# Swaps in a minibinder against a fimbrial protein

The target is a putative mannose-resistant/Proteus-like fimbrial protein from Enterobacterales.

Target sequence: MKVSKLAIIAVLGVISYGATAATGNNGKITFNGEVVDSPCNLAPGQDGMDVKVPFGQLSLSQLNANVVTAKKFQIHLENCNLTGKTADITFASTDLLSGKNLLTTHGAATGLGIAISGIIFGTAKPIIGMNPTGDNILTYTAEAKKADTATNVTVGNFEATTNFVIAYK

Starting binder: DDDDDDDDAAFRKLALLLMLMMDELYREGGVSKKEMRALMRAARKLMKKVAKKSGKDYDVHFGWISIVS

In silico complex, binder last:
């Protein structure tokens, strides 16, 4: 609560100046990147920060019958050197359906929420079975489900987001 | 030792705090996805500096999941 938006903006200001050069004109090829001292890299490098999970169309009747629709998604870690280290992951959001451990959805559809199998939002979960060197592919399952047995899901599109942090120790 | 466990908990708490503050900024419409990526890189650098000052070799990666119909 005491951390102000100005303090966050000040940290970002430093990065905005150092992160990437503004591209000048069309017709130039720009090679951007960052050399980092990290136990693993998110692949493909910077793009691995934004993982998309397309559900497509879901059956209204199945959701209203309490049938979960699930989609797998992956976080790719490359060039790991985890010797002597452990890792865990936390998924979190400021936009949860209170008391239900479900992400709030936005859009025309109502009455549903999004879970991640085996995940309590805000709680760290150990990452088990990682290769100590090389690449690691972390696979998770997103679940769309009826949020409350007393309230029907309605038709429409939906969107939800969650942040994640992988901690190496 | 209890000090190592306290450092781990403090490091995780800071990471979670930064993650949730970045999430709130994004949802309030104050930052673009490009700015969010820059924010997450800054947050990682801050976390590394904090760990280093405490004599720890901790690191993090931040990211987000977009779930769409």
């Amino acid at each position: 609560m005491k951390v102000s938006k100005l303090a966050i903006i000040a940290v970002l200001g430093v990065i905005s100046y150092g992160a990437t050069a503004a591209t000048g004109n069309n017709g130039k090829i720009t090679f951007n990147g960052e050399v980092v001292d990290s136990p693993c890299n998110l692949a493909p490098g910077q793009d691995g920060m934004d993982v998309k999970v397309p559900f497509g169309q879901l059956s209204l009747s199945q959701l209203n019958a309490n049938v979960v629709t699930a989609k797998k998604f992956q976080i790719h870690l490359e060039n790991c050197n985890l010797t002597g280290k452990t890792a865990d992951i936390t998924f979190a959001s400021t936009d949860l359906l209170s008391g239900k451990n479900l992400l709030t959805t936005h859009g025309a559809a109502t009455g549903l929420g999004i879970a991640i199998s085996g995940i309590i939002f805000g709680t760290a979960k150990p990452i088990i079975g990682m290769n100590p060197t090389g690449d690691n592919i972390l696979t998770y399952t997103a679940e769309a489900k009826k949020a409350d047995t007393a309230t029907n899901v309605t038709v429409g599109n939906f969107e939800a987001t969650t942040n994640f942090v992988i901690a190496y120790k | 030792d209890d000090d190592d466990d306290d450092d781990d908990a403090a490091f995780r708490k800071l990471a979670l705090l930064l993650m949730l503050m970045m999430d709130e900024l994004y949802r309030e419409g104050g930052v673009s996805k490009k700015e969010m990526r820059a924010l997450m890189r800054a947050a990682r650098k801050l976390m590394k500096k904090v760990a280093k000052k405490s004599g720890k070799d901790y690191d993090v990666h931040f990211g987000w999941i977009s779930i769409v119909s």

Every structure and binding outcome here is a prediction, with no experimental measurement behind it.

## Trial 1: D8N+V68S

Does D8N+V68S leave the starting binder's affinity intact?

Result: Predicted affinity actually increases. Binder Ser68 keeps its backbone hydrogen bonds to target Val53 and Phe55 but gives up valine's contacts with Pro54 and Glu159. Binder Asn8 touches target Lys169, as aspartate did. The contacts do not explain the gain. Both swaps carry forward into the incumbent, the best design so far.

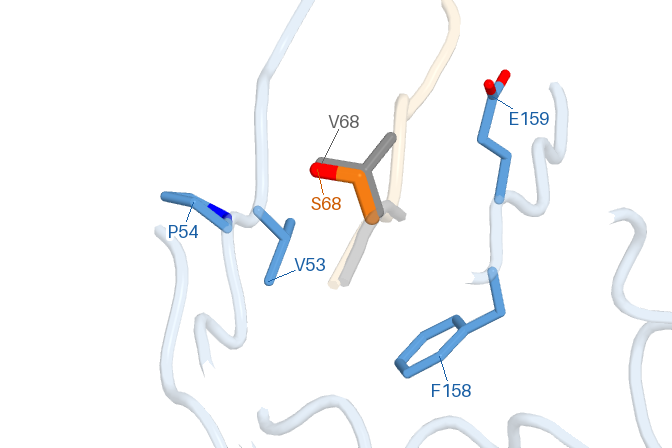
V68S beside target Val53, Pro54 and Glu159, with the old side chain gray, the new one orange and target residues blue. Throughout, dashed lines are the polar contacts of just the one model drawn; the description keeps to bonds found in a majority of the models.

## Trial 2: M22Q+I65T

Would M22Q+I65T hurt how the incumbent sticks to the target?

Result: Yes, it is predicted to hurt badly, and the variant cannot be placed reliably. Binder Met22 only grazes the target, whereas Ile65 sits among target Val51, Phe73, Phe91 and Phe164. A polar threonine in that oily pocket is the likelier cause.

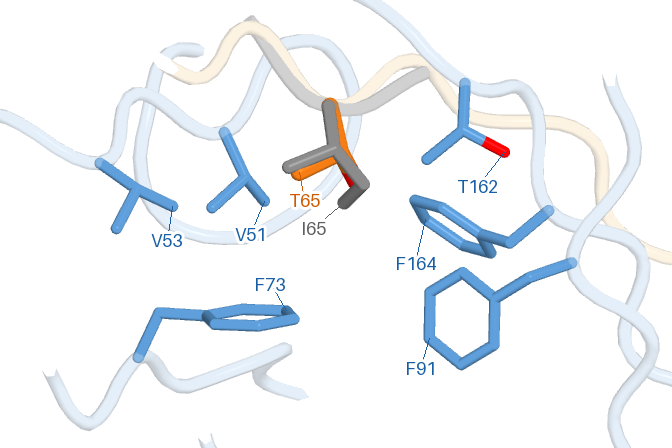
I65T among target Val51, Phe73, Phe91 and Phe164.

## Trial 3: M19T+I65S+I67V

Does M19T+I65S+I67V bind less or more avidly than the incumbent?

Result: Far less avidly, by prediction. Binder Ser65 hydrogen-bonds to the backbone of target Val51 but loses isoleucine's hydrophobic contacts. Binder Thr19 retains only target Asn163, and binder Val67 keeps most of its packing. Emptying the pocket around position 65 probably matters, though no swap is isolated.

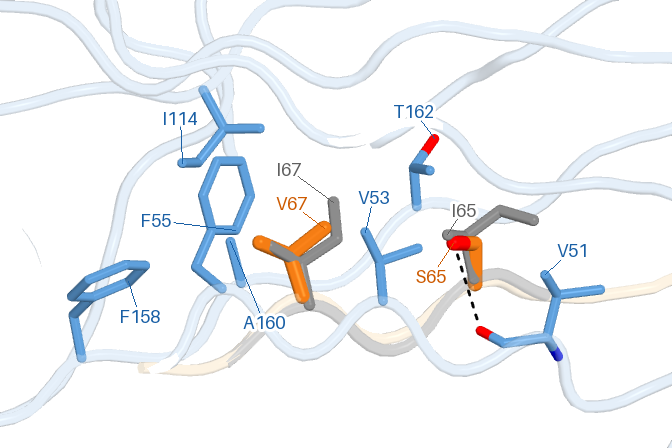
I65S and I67V with target Val51, Val53, Phe55 and Ile114.

## Trial 4: D57P+Y58F

Does D57P+Y58F make this a better binder?

Result: No, it is predicted to be much worse. In the loop before the binder's strand, Pro57 loses the salt bridge to target Lys85, and binder Phe58 no longer touches target Lys169. Lost charge pairing and a stiffer loop may both contribute.

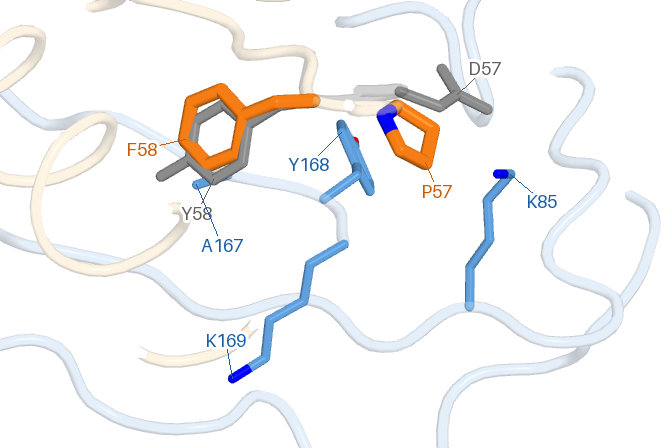
D57P and Y58F near target Lys85, Ala167 and Lys169.

## Trial 5: L39F+H61V+S69H

What is the binding consequence of L39F+H61V+S69H?

Result: Greatly reduced predicted binding. Binder Val61 cannot make histidine's hydrogen bonds to target Ser38 and Cys40. Binder His69 gains neighbours but loses serine's side-chain bond to the backbone of target Phe158, while binder position 39 has no stable contact either way. The lost polar bonds plausibly outweigh the new packing.

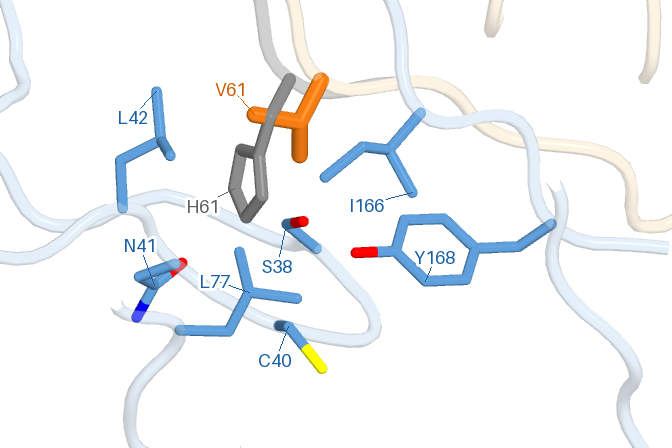
H61V beside target Ser38, Cys40, Leu42 and Tyr168.

## Trial 6: M19F+H61L

Does M19F+H61L leave affinity intact?

Result: No, predicted affinity drops sharply, and no trustworthy bound structure emerges. Leucine cannot reproduce binder His61's hydrogen bonds to target Ser38 and Cys40. A rigid ring replacing binder Met19 may also crowd the target strand around Asn163.

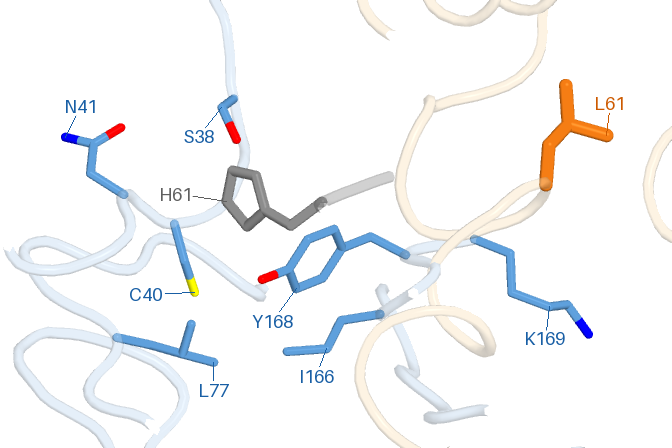
H61L laid onto the earlier design's pose, near target Ser38, Cys40 and Tyr168.

## Trial 7: L20I+H61R

Would L20I+H61R hurt how this binder sticks?

Result: No, no real effect is expected. Binder Arg61 trades histidine's side-chain hydrogen bonds for one to target Asn41, suggesting that this site accepts other polar partners. Binder Ile20 keeps target Thr94 but loses Ala92 and Ser93. The incumbent stays.

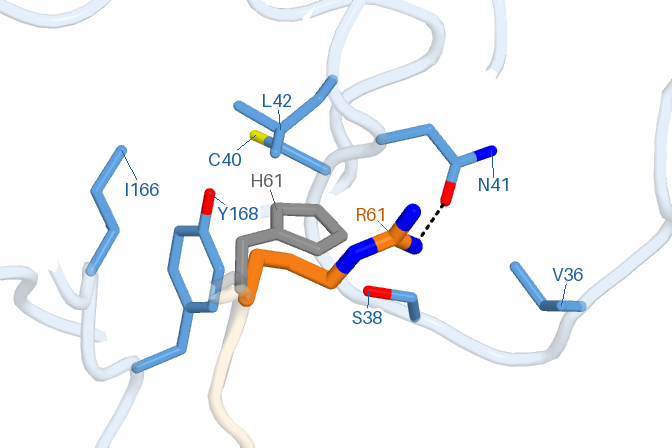
H61R with target Ser38, Asn41 and Leu42.

## Trial 8: L46E+I65K+S68I

Does L46E+I65K+S68I bind less or more avidly than the incumbent?

Result: Much less avidly, as modelled. Binder Lys65 finds hydrogen bonds to target Gln46 and Gln74, but brings a charge to the hydrophobic pocket and loses Phe91. That cost probably exceeds any benefit from binder Glu46 touching target Val11 and Val14, or binder Ile68 touching target Lys52 and Glu159.

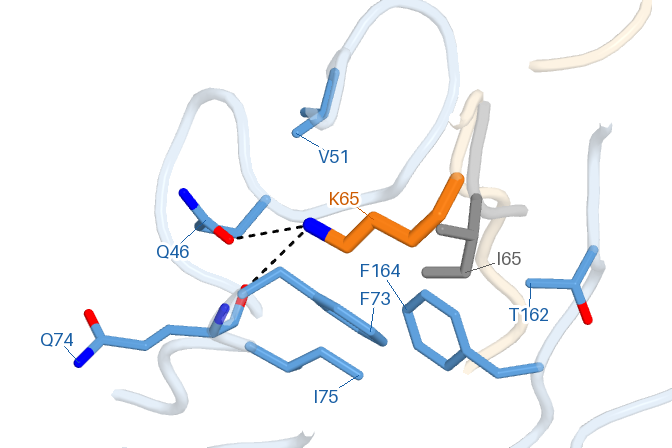
I65K among target Gln46, Phe73, Gln74 and Phe164.

## Trial 9: A38L+V60E

Does A38L+V60E make this a better binder?

Result: No, the prediction is a far worse one. Binder Glu60 still lies against target Val165 and Ala167, a nonpolar surface that probably suits a carboxylate poorly. Binder position 38 has no lasting target contact, though leucine there could affect the fold.

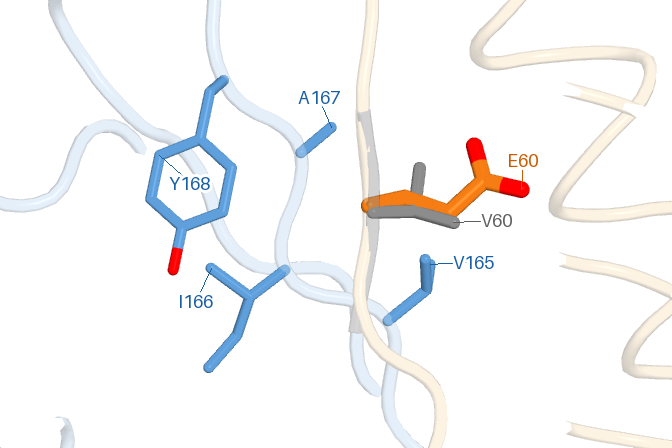
V60E against target Val165 and Ala167.

## Trial 10: L46F+D59Q+I67A

What does L46F+D59Q+I67A mean for binding?

Result: Essentially unaltered predicted binding. Binder Ala67 loses target Val53 and Ile114 but keeps Phe55 and the backbone bond to Ala160. Binder Gln59 preserves aspartate's contacts, and Phe46 stays off the interface. Backbone pairing may matter more than side-chain identity at 59 and 67. None of these swaps is kept.

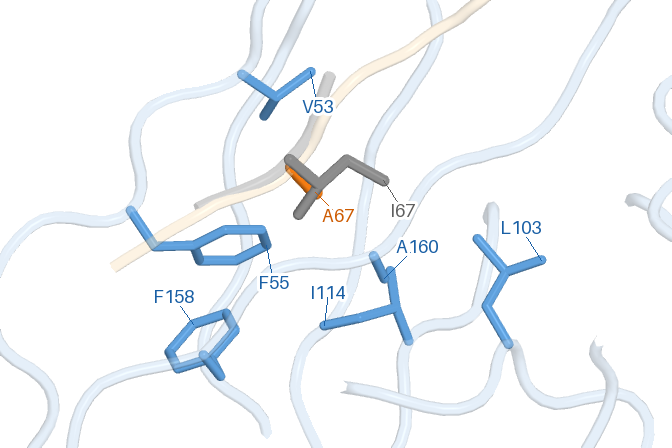
I67A near target Val53, Phe55, Ile114 and Ala160.

## Trial 11: K45Y+K48W

Does K45Y+K48W leave affinity intact?

Result: No, computed affinity falls steeply. On the binder's second helix, Trp48 loses lysine's hydrogen bond to the backbone of target Asp37, and binder Tyr45 only brushes target Glu34. This acidic patch probably prefers flexible, positive side chains to bulky rings.

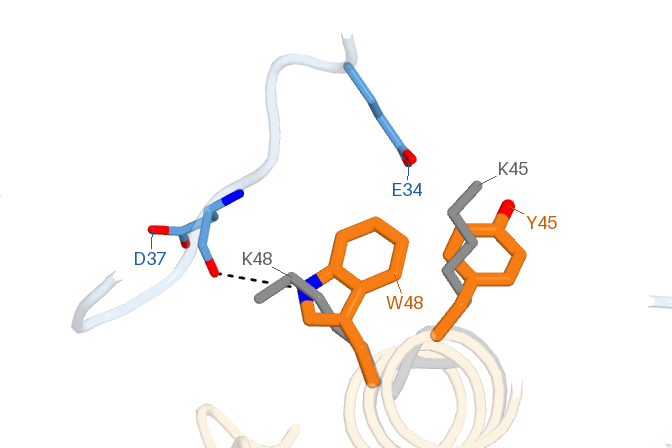
K45Y and K48W beside target Glu34 and Asp37.

## Trial 12: R12Y+K33Y

Would R12Y+K33Y hurt how this binder sticks?

Result: Yes, it is predicted to hurt. Binder Arg12 and Lys33 form salt bridges with target Asp88 and Asp50, respectively. The tyrosines still touch those partners, and Tyr12 makes a hydrogen bond, but neither can pair charges. That may explain the loss.

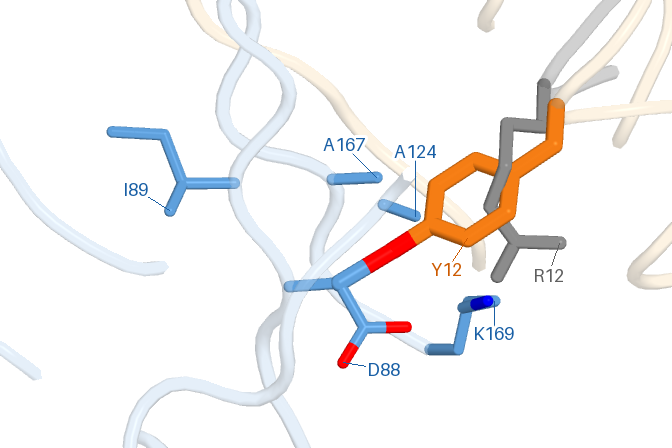
R12Y with target Asp88, Ala167 and Lys169.

## Trial 13: R12D+M19A+H61D

Does R12D+M19A+H61D bind less or more avidly than the incumbent?

Result: More avidly, by prediction. Binder Asp12 forms a salt bridge with target Lys169, despite sitting near the like-charged Asp88. Binder Asp61 hydrogen-bonds to target Tyr168 in place of Ser38 and Cys40. Binder Ala19 sheds methionine's packing but keeps the backbone bond to target Asn163. The new polar pairings may drive the gain, although no single swap can be credited. All three join the incumbent.

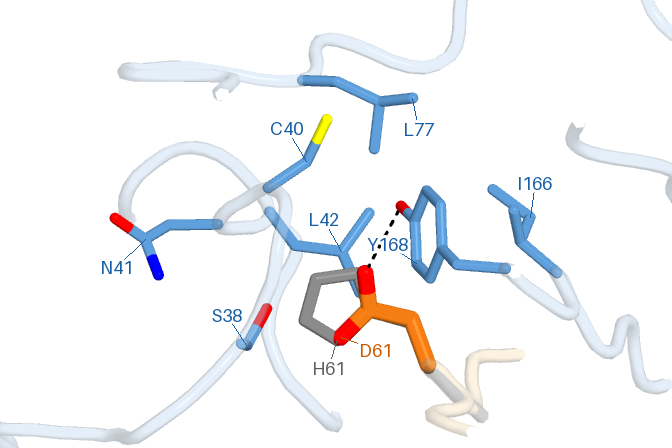
H61D beside target Ser38, Cys40, Leu42 and Tyr168.

## Trial 14: Y26Q+I65V

Does Y26Q+I65V make the new incumbent a better binder?

Result: No, it is predicted to be about the same. Binder Val65 retains target Val51, Phe73, Thr162 and Phe164, and binder Gln26 adds a hydrogen bond to target Asn163. Valine resembles threonine in size, so the contrast with trial 2 suggests that the pocket needs nonpolar chemistry. The incumbent stays.

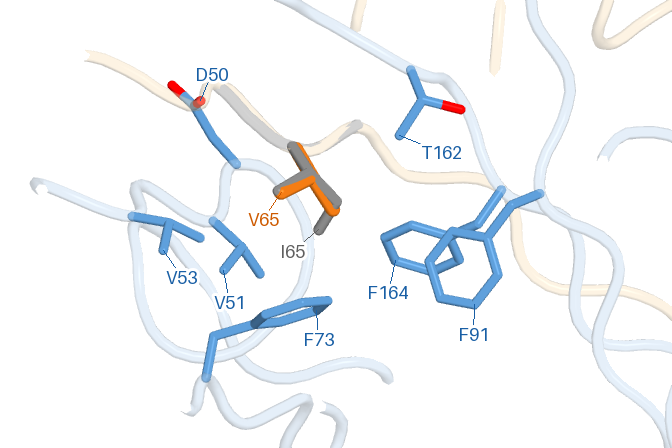
I65V among target Val51, Phe73, Thr162 and Phe164.

## Trial 15: Y58W+W64S

What is the binding consequence of Y58W+W64S?

Result: Little change in predicted binding. Binder Ser64 loses tryptophan's side-chain contacts with target Met49 and Asp50, but maintains strand pairing and hydrogen-bonds to Asn163. Binder Trp58 keeps target Lys169 while losing Ala167. The large ring at 64 appears dispensable in this combination. Neither swap carries forward.

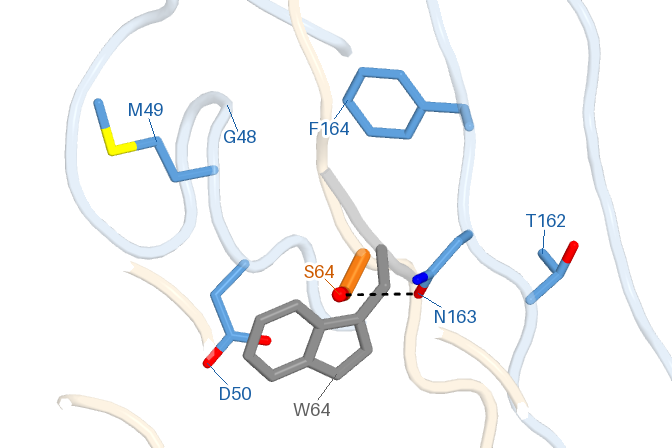
W64S near target Met49, Asp50 and Asn163.

## Trial 16: A19H+R37V+S69R

Does A19H+R37V+S69R leave affinity intact?

Result: No, modelled affinity drops a long way. Binder Arg69 loses the backbone bond to target Gly56 and serine's side-chain bond to Phe158. Binder His19 gains contacts around target Phe91 and Asn163, perhaps at the price of burying a polar ring. Binder Val37 still touches target Met49. More contacts need not mean a better fit.

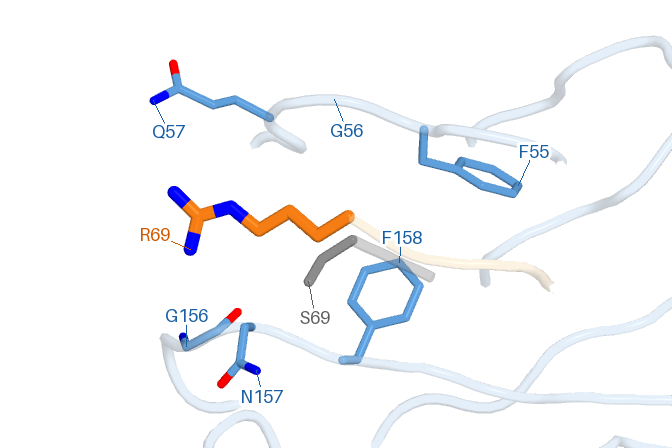
S69R beside target Gly56, Asn157 and Phe158.

## Trial 17: E24Q+K34P+K45R

Would E24Q+K34P+K45R hurt how this binder sticks?

Result: No, the prediction shows no real effect. Binder Arg45 preserves the salt bridge to target Glu34, as suits a swap that conserves charge. Binder Gln24 adds a hydrogen bond to target Thr94, and binder Pro34 has no consistent partner. The incumbent is retained.

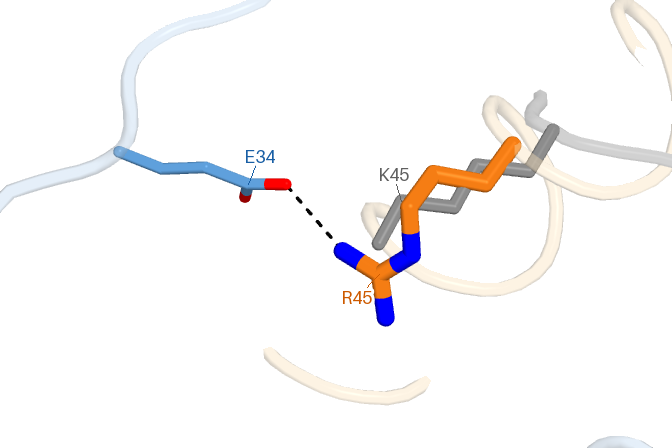
K45R with target Glu34.

## Trial 18: D23Q+R27P+V60P

Does D23Q+R27P+V60P bind less or more avidly than the incumbent?

Result: Far less avidly, as computed, with no dependable placement on the target. In the incumbent, binder Asp23 hydrogen-bonds to target Thr94, and binder Arg27 engages target Ser93, Asp95 and Thr161. Proline cannot replace arginine's bonds and, lacking a backbone NH, may disrupt both the first helix and the strand.

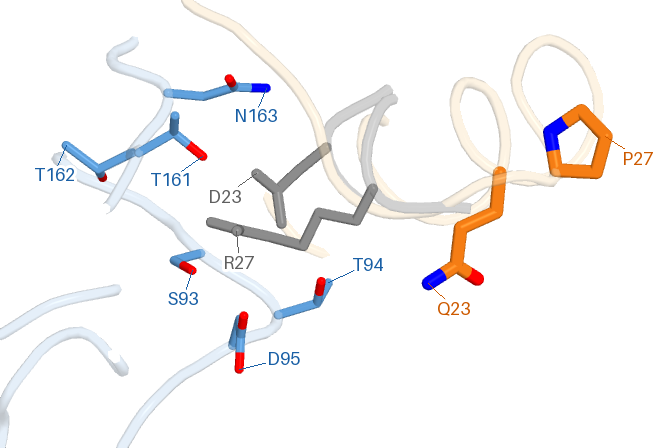
D23Q and R27P laid onto the earlier design's pose, near target Ser93, Thr94, Asp95 and Thr161.

## Trial 19: A15V+L16F+V60L

Does A15V+L16F+V60L make this a better binder?

Result: No, it is predicted to be much worse. Binder Leu60 keeps target Val165 and Ala167, while binder Val15 also presses on Val165. Binder Phe16 meets target Ala92 and Gly122, and binder Leu20 loses its Ala92 contact. Enlarging all three side chains may overcrowd the interface, though the contacts alone do not establish this.

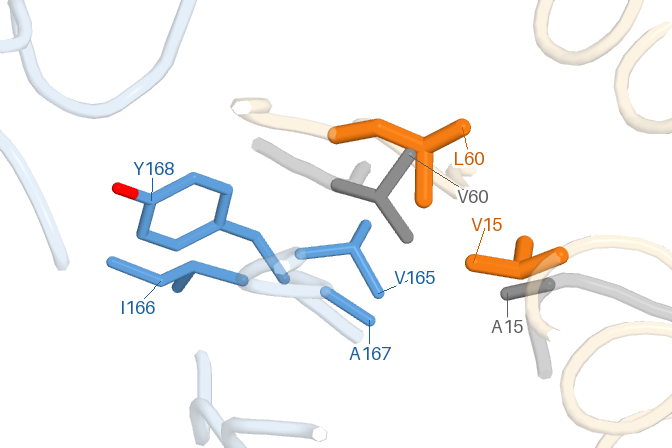
A15V and V60L near target Val165 and Ala167.

## The final design

The best design overall is the incumbent from trial 13, carrying D8N+R12D+M19A+H61D+V68S. It is predicted to bind better than the start, and its interface is modelled with confidence.

Final binder: DDDDDDDNAAFDKLALLLALMMDELYREGGVSKKEMRALMRAARKLMKKVAKKSGKDYDVDFGWISISS

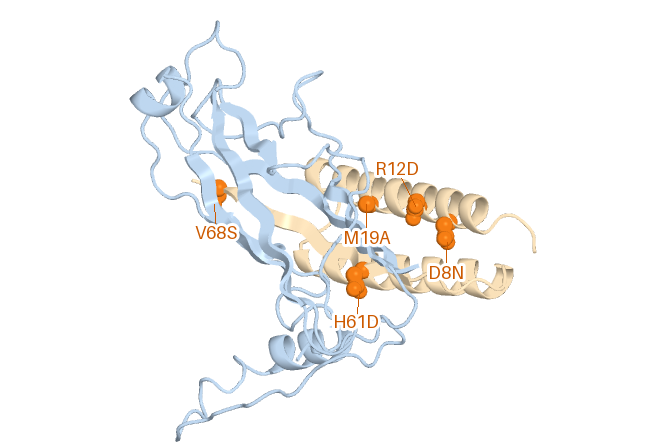
The whole final complex, with the target pale blue, the binder pale orange and side chains that differ from the start as orange spheres.

## What this target wants from a binder

Every trial combines swaps, so preferences at single positions are inferences. The predictions favor a binder strand, residues 59 to 68, whose backbone pairs with the target along Ala160 to Tyr168 and Val51 to Phe55.

On that strand, they favor hydrophobic isoleucine or valine at 65, valine at 60, and a hydrogen-bonding side chain at 61, where aspartate, histidine and arginine all serve. Serine suits 68 and the terminal position 69. Positions 64 and 67 can tolerate smaller residues.

Around the strand, the predictions favor complementary polar groups: binder Asp23 and Arg27 at the target's Ser93 to Asp95 loop, binder Asp57 by target Lys85, and positive residues at binder 45 and 48 facing target Glu34 and Asp37. Binder position 12 can find a salt bridge with either charge, and alanine suffices at 19.

They disfavor polar or charged residues at binder 65, purely hydrophobic ones at 61, aromatic rings in place of salt bridges, proline at 27, 57 or 60, and added bulk around 15, 16, 60 and 69.